Engineer: The target is an Hpt domain-containing protein from Spirosoma, possibly just one domain of it, and the binder is a nanobody.

Target sequence: MADSDSVVSHVIDYQRLNELYDGDTEQIASLFELFLDETFPDFQDIDTKIDQHSWPEVASQAHKLLPWVGMVGLTTLETNLRSIEAQVADGAGKEEILATWNQFKTGLNQAIPLIRQELVKLTS

Starting nanobody: EVQLVESGGGLVQPGRSLTLSCAASGFISDLAQMGWYRQAPGKQRELVAAIVFGYIIYADSVKGRFTISRDNAKNSIYLQMNSLRPEDTALYYCAAIDSEGIRKYWGQGTQVTVSS

Predicted starting complex, target first:
């Protein structure tokens, strides 16, 4: 299989990016930069709120992150965040919410270096 | 569902200024992004300026000359275009991305022509 390009296309939803930005690489690069600089630190606050059983705040932070992952094409992470919001709304237990959150964290940790790699390609 | 209506286009001389307006249906504070795009004849549509939750992005070609702003009470965004050049001639579109970051909506466009 095509190695790096195939892995990147499974993590970054290029169809979403084309639908939103019509191939505008300058805009995509700007959004990737904002995502890396502004959104990544906010993601860490959710860990603390889960540890504190602060479920309304967990849902609120997931809601704030949702459009960011969508706008940079991380549509699998979008699904994880929607599940967390639904789980909190439905009164799910801590174990179920943590499992979904751990899936999100694993996916995000995989995605960040690929977003950085793609940003380099878009700006060179 | 968001409806966007641009206004303020026209013919102006180089070096002059123009302000574009875009009125939206619904509350613009709920949108993940609003912005201005332009398309010159024979070219691809490109971003001019956007507001992403409160962060502002400008194309390099307009930095220092154009300013985007938002008025939530009037449900509108604006583009102040200073020091206009002939290469700024284009059809200018307002666009928005919904609160979930999934769907993009476009206005009909307003023509800006910079010529002596």

Where is the site?

Analyst: On a mostly helical surface that mixes hydrophobic and charged side chains. The complexes are models, so both structures and binding outcomes are predicted rather than measured. Numbering runs sequentially along each chain, with no antibody scheme.

Engineer: Each round is compared with the baseline, the best design so far. Tell me what Y55F does to affinity.

Analyst: It leaves predicted affinity about unchanged. In CDR2, either ring lies against the target's Leu34, Glu38 and Trp68. Removing the hydroxyl costs a hydrogen bond to Glu38, which apparently contributes little. Tyr55 stays.

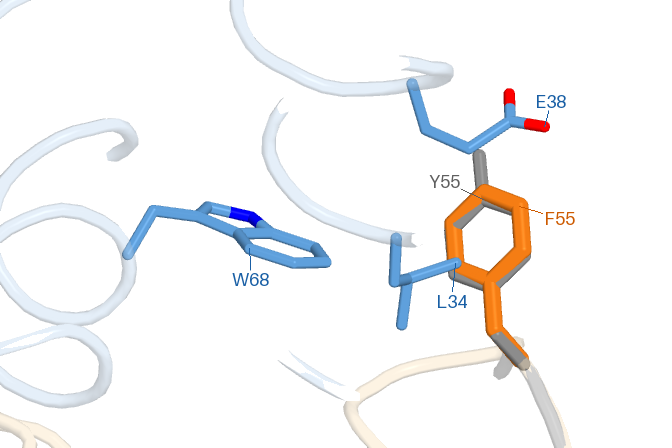
Y55F, with the old side chain gray, the new one orange, and target residues Leu34, Glu38 and Trp68 blue. Throughout, dashed lines are the polar contacts of just the one model drawn; the text counts only contacts that most of the models share.

Engineer: Should A32L go into affinity maturation?

Analyst: No; it seems to undermine modelled binding badly. Ala32 in CDR1 rests against the target's Met71. Leucine also reaches target Pro67, but the binder's Ile97 loses touch with Met71, suggesting that the added bulk crowds this patch.

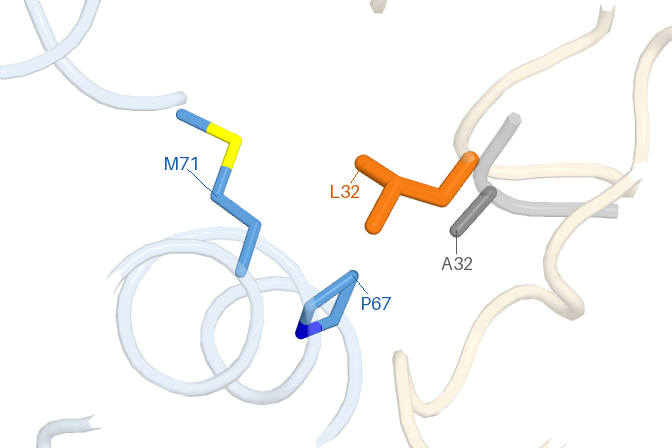
A32L beside the target's Pro67 and Met71.

Engineer: Rate I57Y as positive, negative or null for affinity.

Analyst: Strongly negative, by prediction. Ile57 in CDR2 fits against the target's Ser30 and Leu31, whereas tyrosine only grazes Glu26 and Ser30. Framework contacts with target Asp24, Glu26 and Gln27 also disappear, so the ring may push the nanobody out of position.

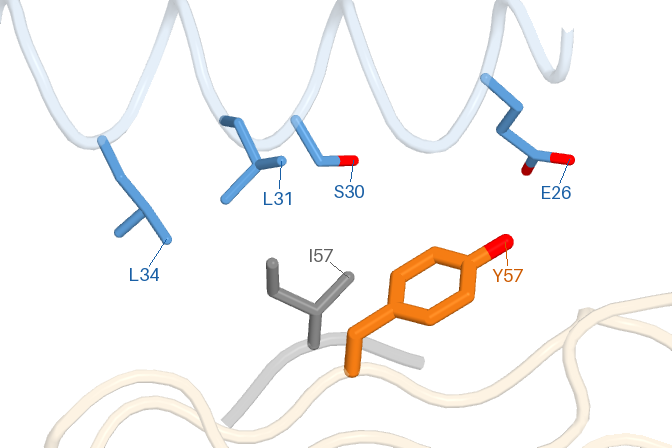
I57Y with target residues Glu26, Ser30, Leu31 and Leu34.

Engineer: Does I102S strengthen binding?

Analyst: Yes, predicted binding strengthens, and this becomes the baseline. Ile102 in CDR3 leans on the target's Arg16 and Glu78; serine merely brushes them, along with Leu20 and Arg82. A polar side chain probably suits these largely charged surroundings better. Elsewhere, the binder's Val52 gains contact with target Met71, and its Glu100 with target Leu66.

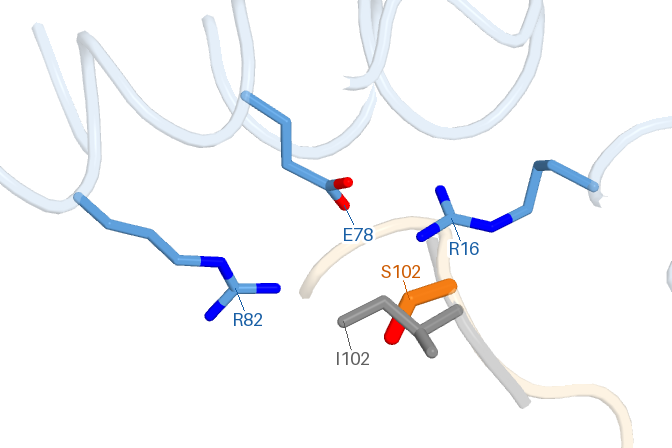
I102S among the target's Arg16, Glu78 and Arg82.

Engineer: Tell me what Y55F does on this baseline.

Analyst: Again it leaves computed affinity about the same. Here Tyr55 touches the target's Leu34 and Glu38 without a hydrogen bond. Phenylalanine keeps both contacts and adds Trp68, to no evident benefit, so tyrosine stays.

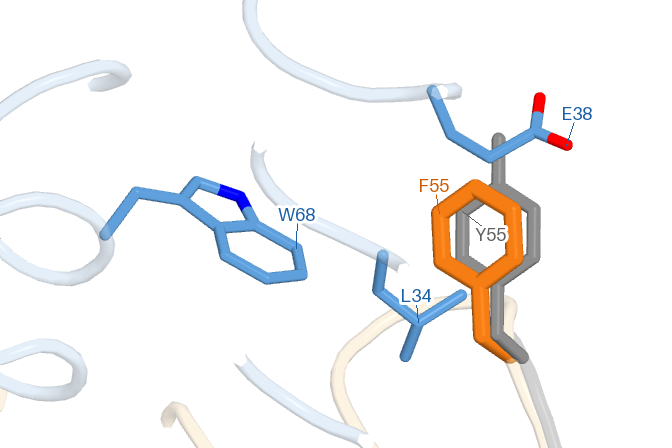
Y55F next to target residues Leu34, Glu38 and Trp68.

Engineer: Should S102Q go in?

Analyst: Optional; modelled binding seems unaffected. Glutamine settles against the target's Arg16, which serine only skims. Since these two polar residues fare alike, the earlier gain may come from removing isoleucine's branched, greasy side chain. The baseline keeps Ser102.

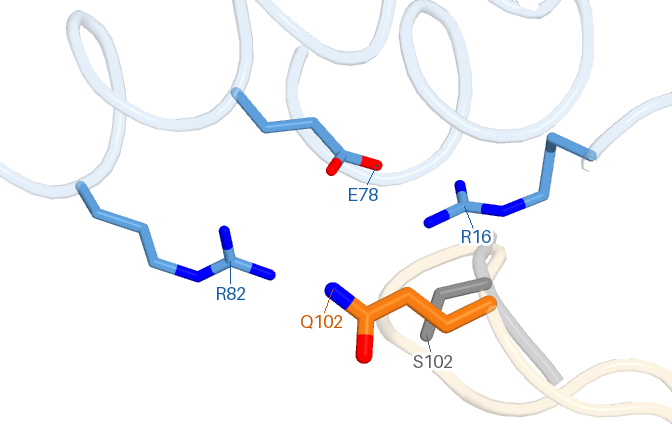
S102Q with the target's Arg16, Glu78 and Arg82.

Engineer: How would you rate F53V for affinity?

Analyst: Null, most likely, going by the prediction. Phe53 in CDR2 covers the target's Pro67 and Trp68, while valine reaches only Trp68. The aromatic ring looks dispensable, but the swap is not carried forward.

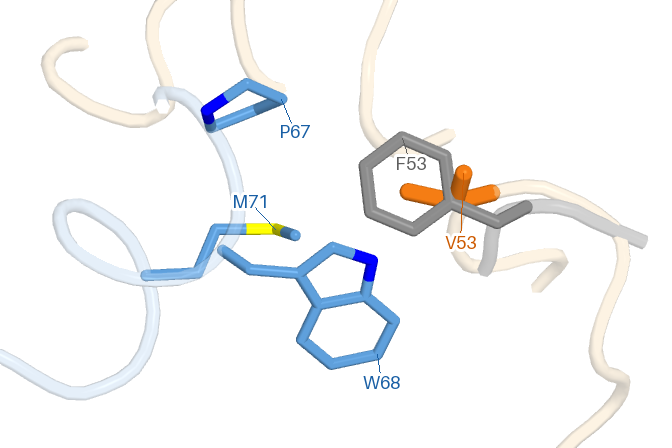
F53V near target residues Pro67, Trp68 and Met71.

Engineer: Does G101N strengthen binding?

Analyst: No, predicted binding gets much weaker. The backbone of Gly101 in CDR3 hydrogen-bonds to the target's Arg16 and to the backbone of its Met71. Asparagine holds no stable contact, and the interface rearranges, with the binder's Ala32 and Val52 leaving Met71. Having no side chain probably lets glycine approach this closely.

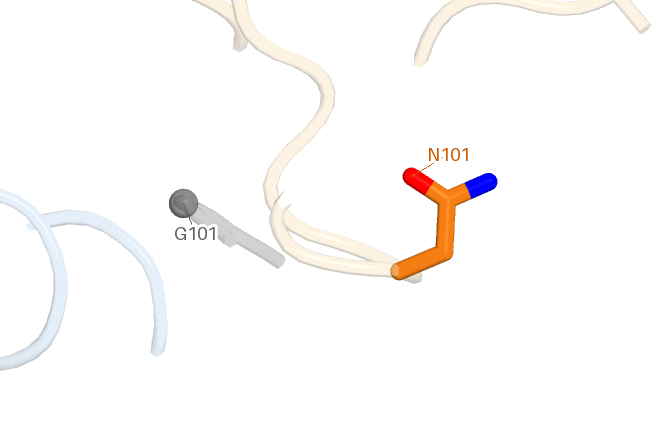
G101N, with the old binder laid onto the new pose and no target residue near enough to draw.

Engineer: Tell me what G101E does to affinity.

Analyst: It lowers predicted affinity sharply. Glycine's backbone bonds vanish again, and glutamate scarcely reaches the target's Arg82. The neighbouring binder residues gain hydrogen bonds, but these apparently cannot compensate, especially as the binder's Ile97 comes away from target Leu20 and Met71.

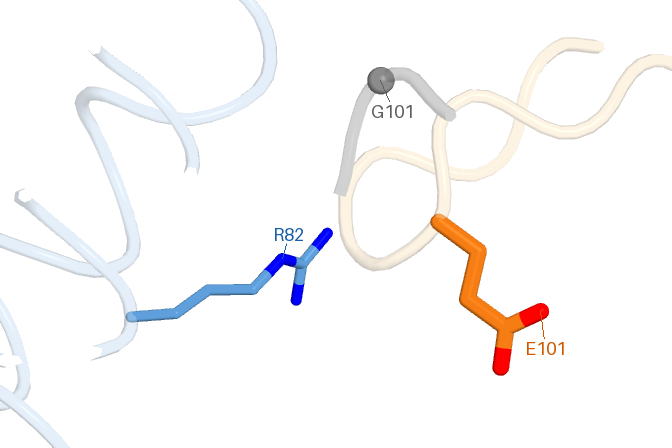
G101E by the target's Arg82, with the old binder laid onto the new pose.

Engineer: Should F53D go into affinity maturation?

Analyst: Yes; it seems to boost modelled binding, and it joins I102S in the baseline. Aspartate gives up phenylalanine's contact with target Pro67 but stays against Trp68 and hydrogen-bonds to it, presumably through the indole NH. The binder's Ala32 now meets Pro67. The new bond may explain why aspartate helps where valine does not.

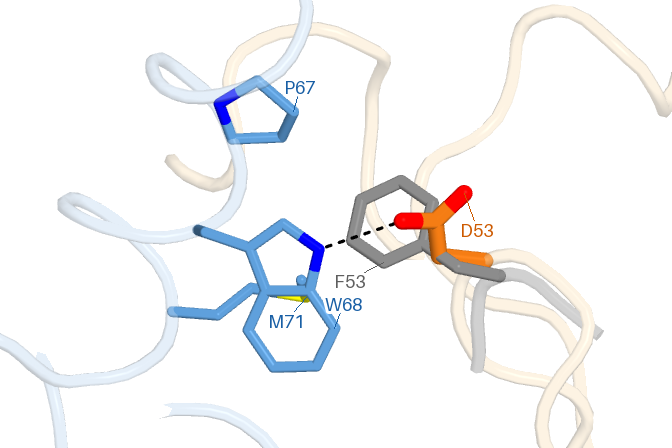
F53D alongside the target's Pro67, Trp68 and Met71.

Engineer: Rate I97Y as positive, negative or null.

Analyst: Negative, most likely, and by a wide predicted margin. Ile97 in CDR3 nestles against the target's Leu20 and Met71. With tyrosine, the model cannot place the binder reliably, so contacts cannot explain the result; overcrowding is only a guess.

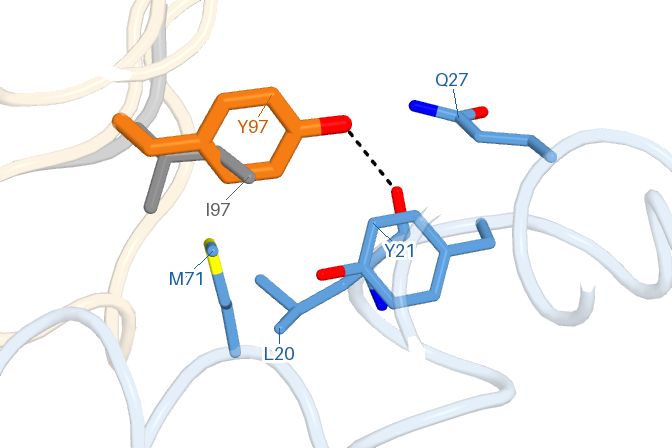
I97Y with target residues Leu20, Tyr21, Gln27 and Met71.

Engineer: Does D53W strengthen binding?

Analyst: No, binding is expected to get far weaker. Tryptophan spans the target's Pro67 and Trp68 but loses aspartate's hydrogen bond, and the binder's Ala32 parts from Pro67. Both the missing bond and the extra bulk could contribute.

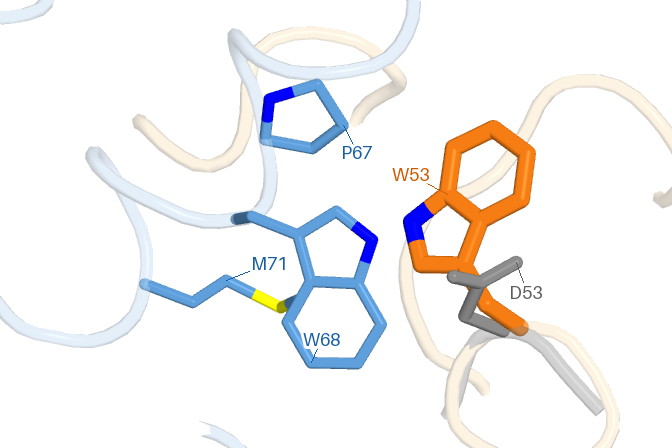
D53W beside the target's Pro67, Trp68 and Met71.

Engineer: Tell me what Q33K does to affinity.

Analyst: It lowers computed affinity greatly. Gln33 in CDR1 lightly touches the target's Tyr21, Gln27, Leu31 and Met71. Lysine hydrogen-bonds to Gln27 and presses on Met71, but binder Tyr55 loses its bond to target Glu38, and binder Glu100 leaves target Leu66. A charge among mostly hydrophobic neighbours may be costly.

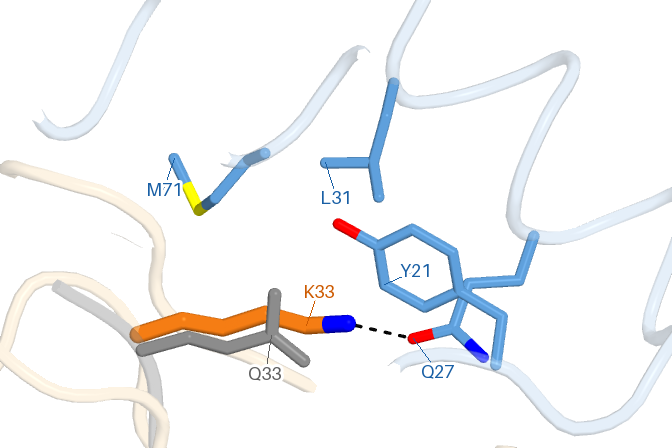
Q33K amid target residues Tyr21, Gln27, Leu31 and Met71.

Engineer: Should Y55V go in?

Analyst: No; it seems to undermine predicted binding. Valine keeps the contact with target Leu34 but neither touches Glu38 nor bonds to it. Since phenylalanine is tolerated on earlier baselines, the ring's reach probably matters more than the hydroxyl.

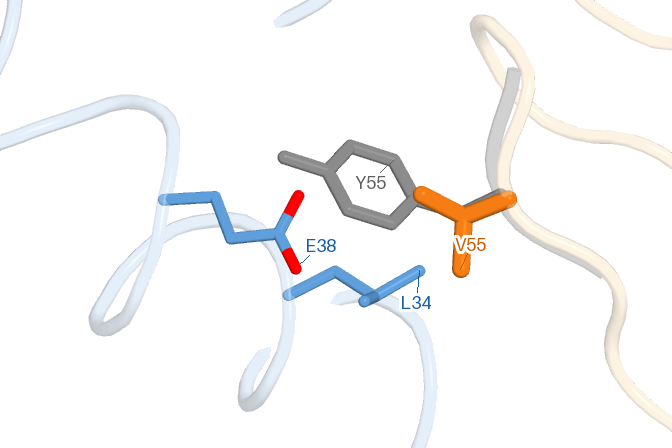
Y55V with the target's Leu34 and Glu38.

Engineer: Rate G101I for affinity.

Analyst: Heavily negative in the prediction. Isoleucine trades glycine's backbone bond to target Arg16 for contact with Arg16, Leu20, Pro67, Gly70 and Met71. Meanwhile the binder's Ile97 loses Met71, and its Tyr55 no longer bonds to target Glu38. The side chain seems to act as a wedge.

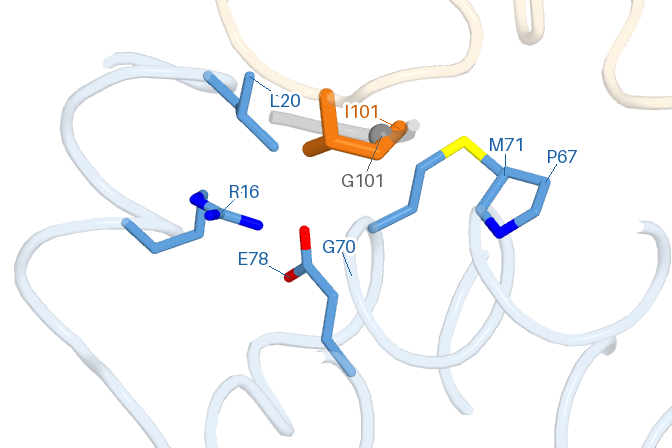
G101I among target residues Arg16, Leu20, Pro67, Gly70, Met71 and Glu78.

Engineer: Does G101V strengthen binding?

Analyst: No, modelled binding gets much weaker. Though smaller, valine meets the same target residues as isoleucine and likewise forfeits the backbone bond to Arg16. Polar, charged and hydrophobic swaps all fare badly here, which suggests that the loop needs glycine's size or flexibility.

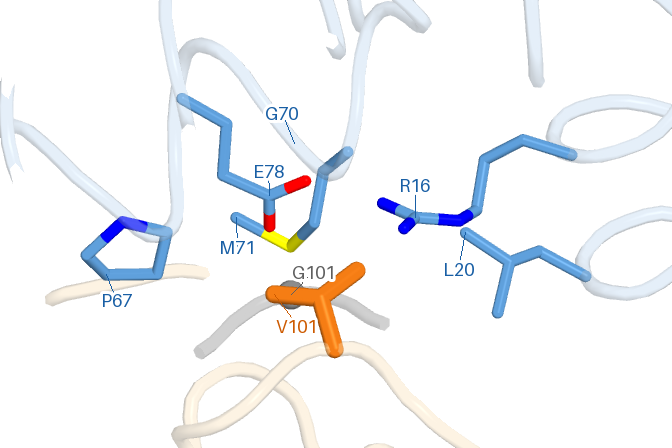
G101V with the target's Arg16, Leu20, Pro67, Gly70, Met71 and Glu78.

Engineer: Which design comes out best overall?

Analyst: F53D+I102S, which is predicted to bind far better than the start and has a confidently modelled interface.

Final sequence: EVQLVESGGGLVQPGRSLTLSCAASGFISDLAQMGWYRQAPGKQRELVAAIVDGYIIYADSVKGRFTISRDNAKNSIYLQMNSLRPEDTALYYCAAIDSEGSRKYWGQGTQVTVSS

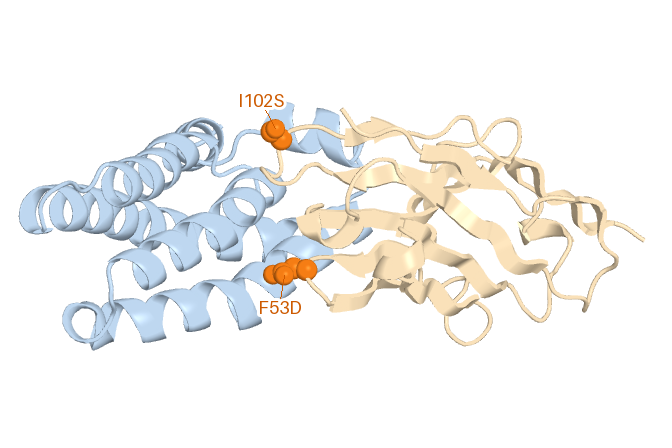
The final complex, target pale blue and binder pale orange, with the side chains changed by F53D+I102S as orange spheres.

Engineer: So what does this target want from a binder?

Analyst: The predictions favor compact hydrophobic side chains around the target's Met71, supplied by the binder's Ala32, Val52 and Ile97, with Ile57 against target Leu31 and Leu34. CDR2 does best with a small hydrogen-bond acceptor at 53, facing target Trp68, and an aromatic ring at 55. CDR3 does best with glycine at 101 and a polar residue at 102.

The binder's Tyr37, Leu47 and Lys104 add hydrogen bonds, and its Glu100 forms a salt bridge with target Arg82, though no swap tests these positions.

The predictions argue against extra bulk at binder positions 32, 57 and 97, tryptophan at 53, lysine at 33 and every replacement tried at 101. They favor a close fit that preserves neighbouring contacts over side chains that simply touch more of the target.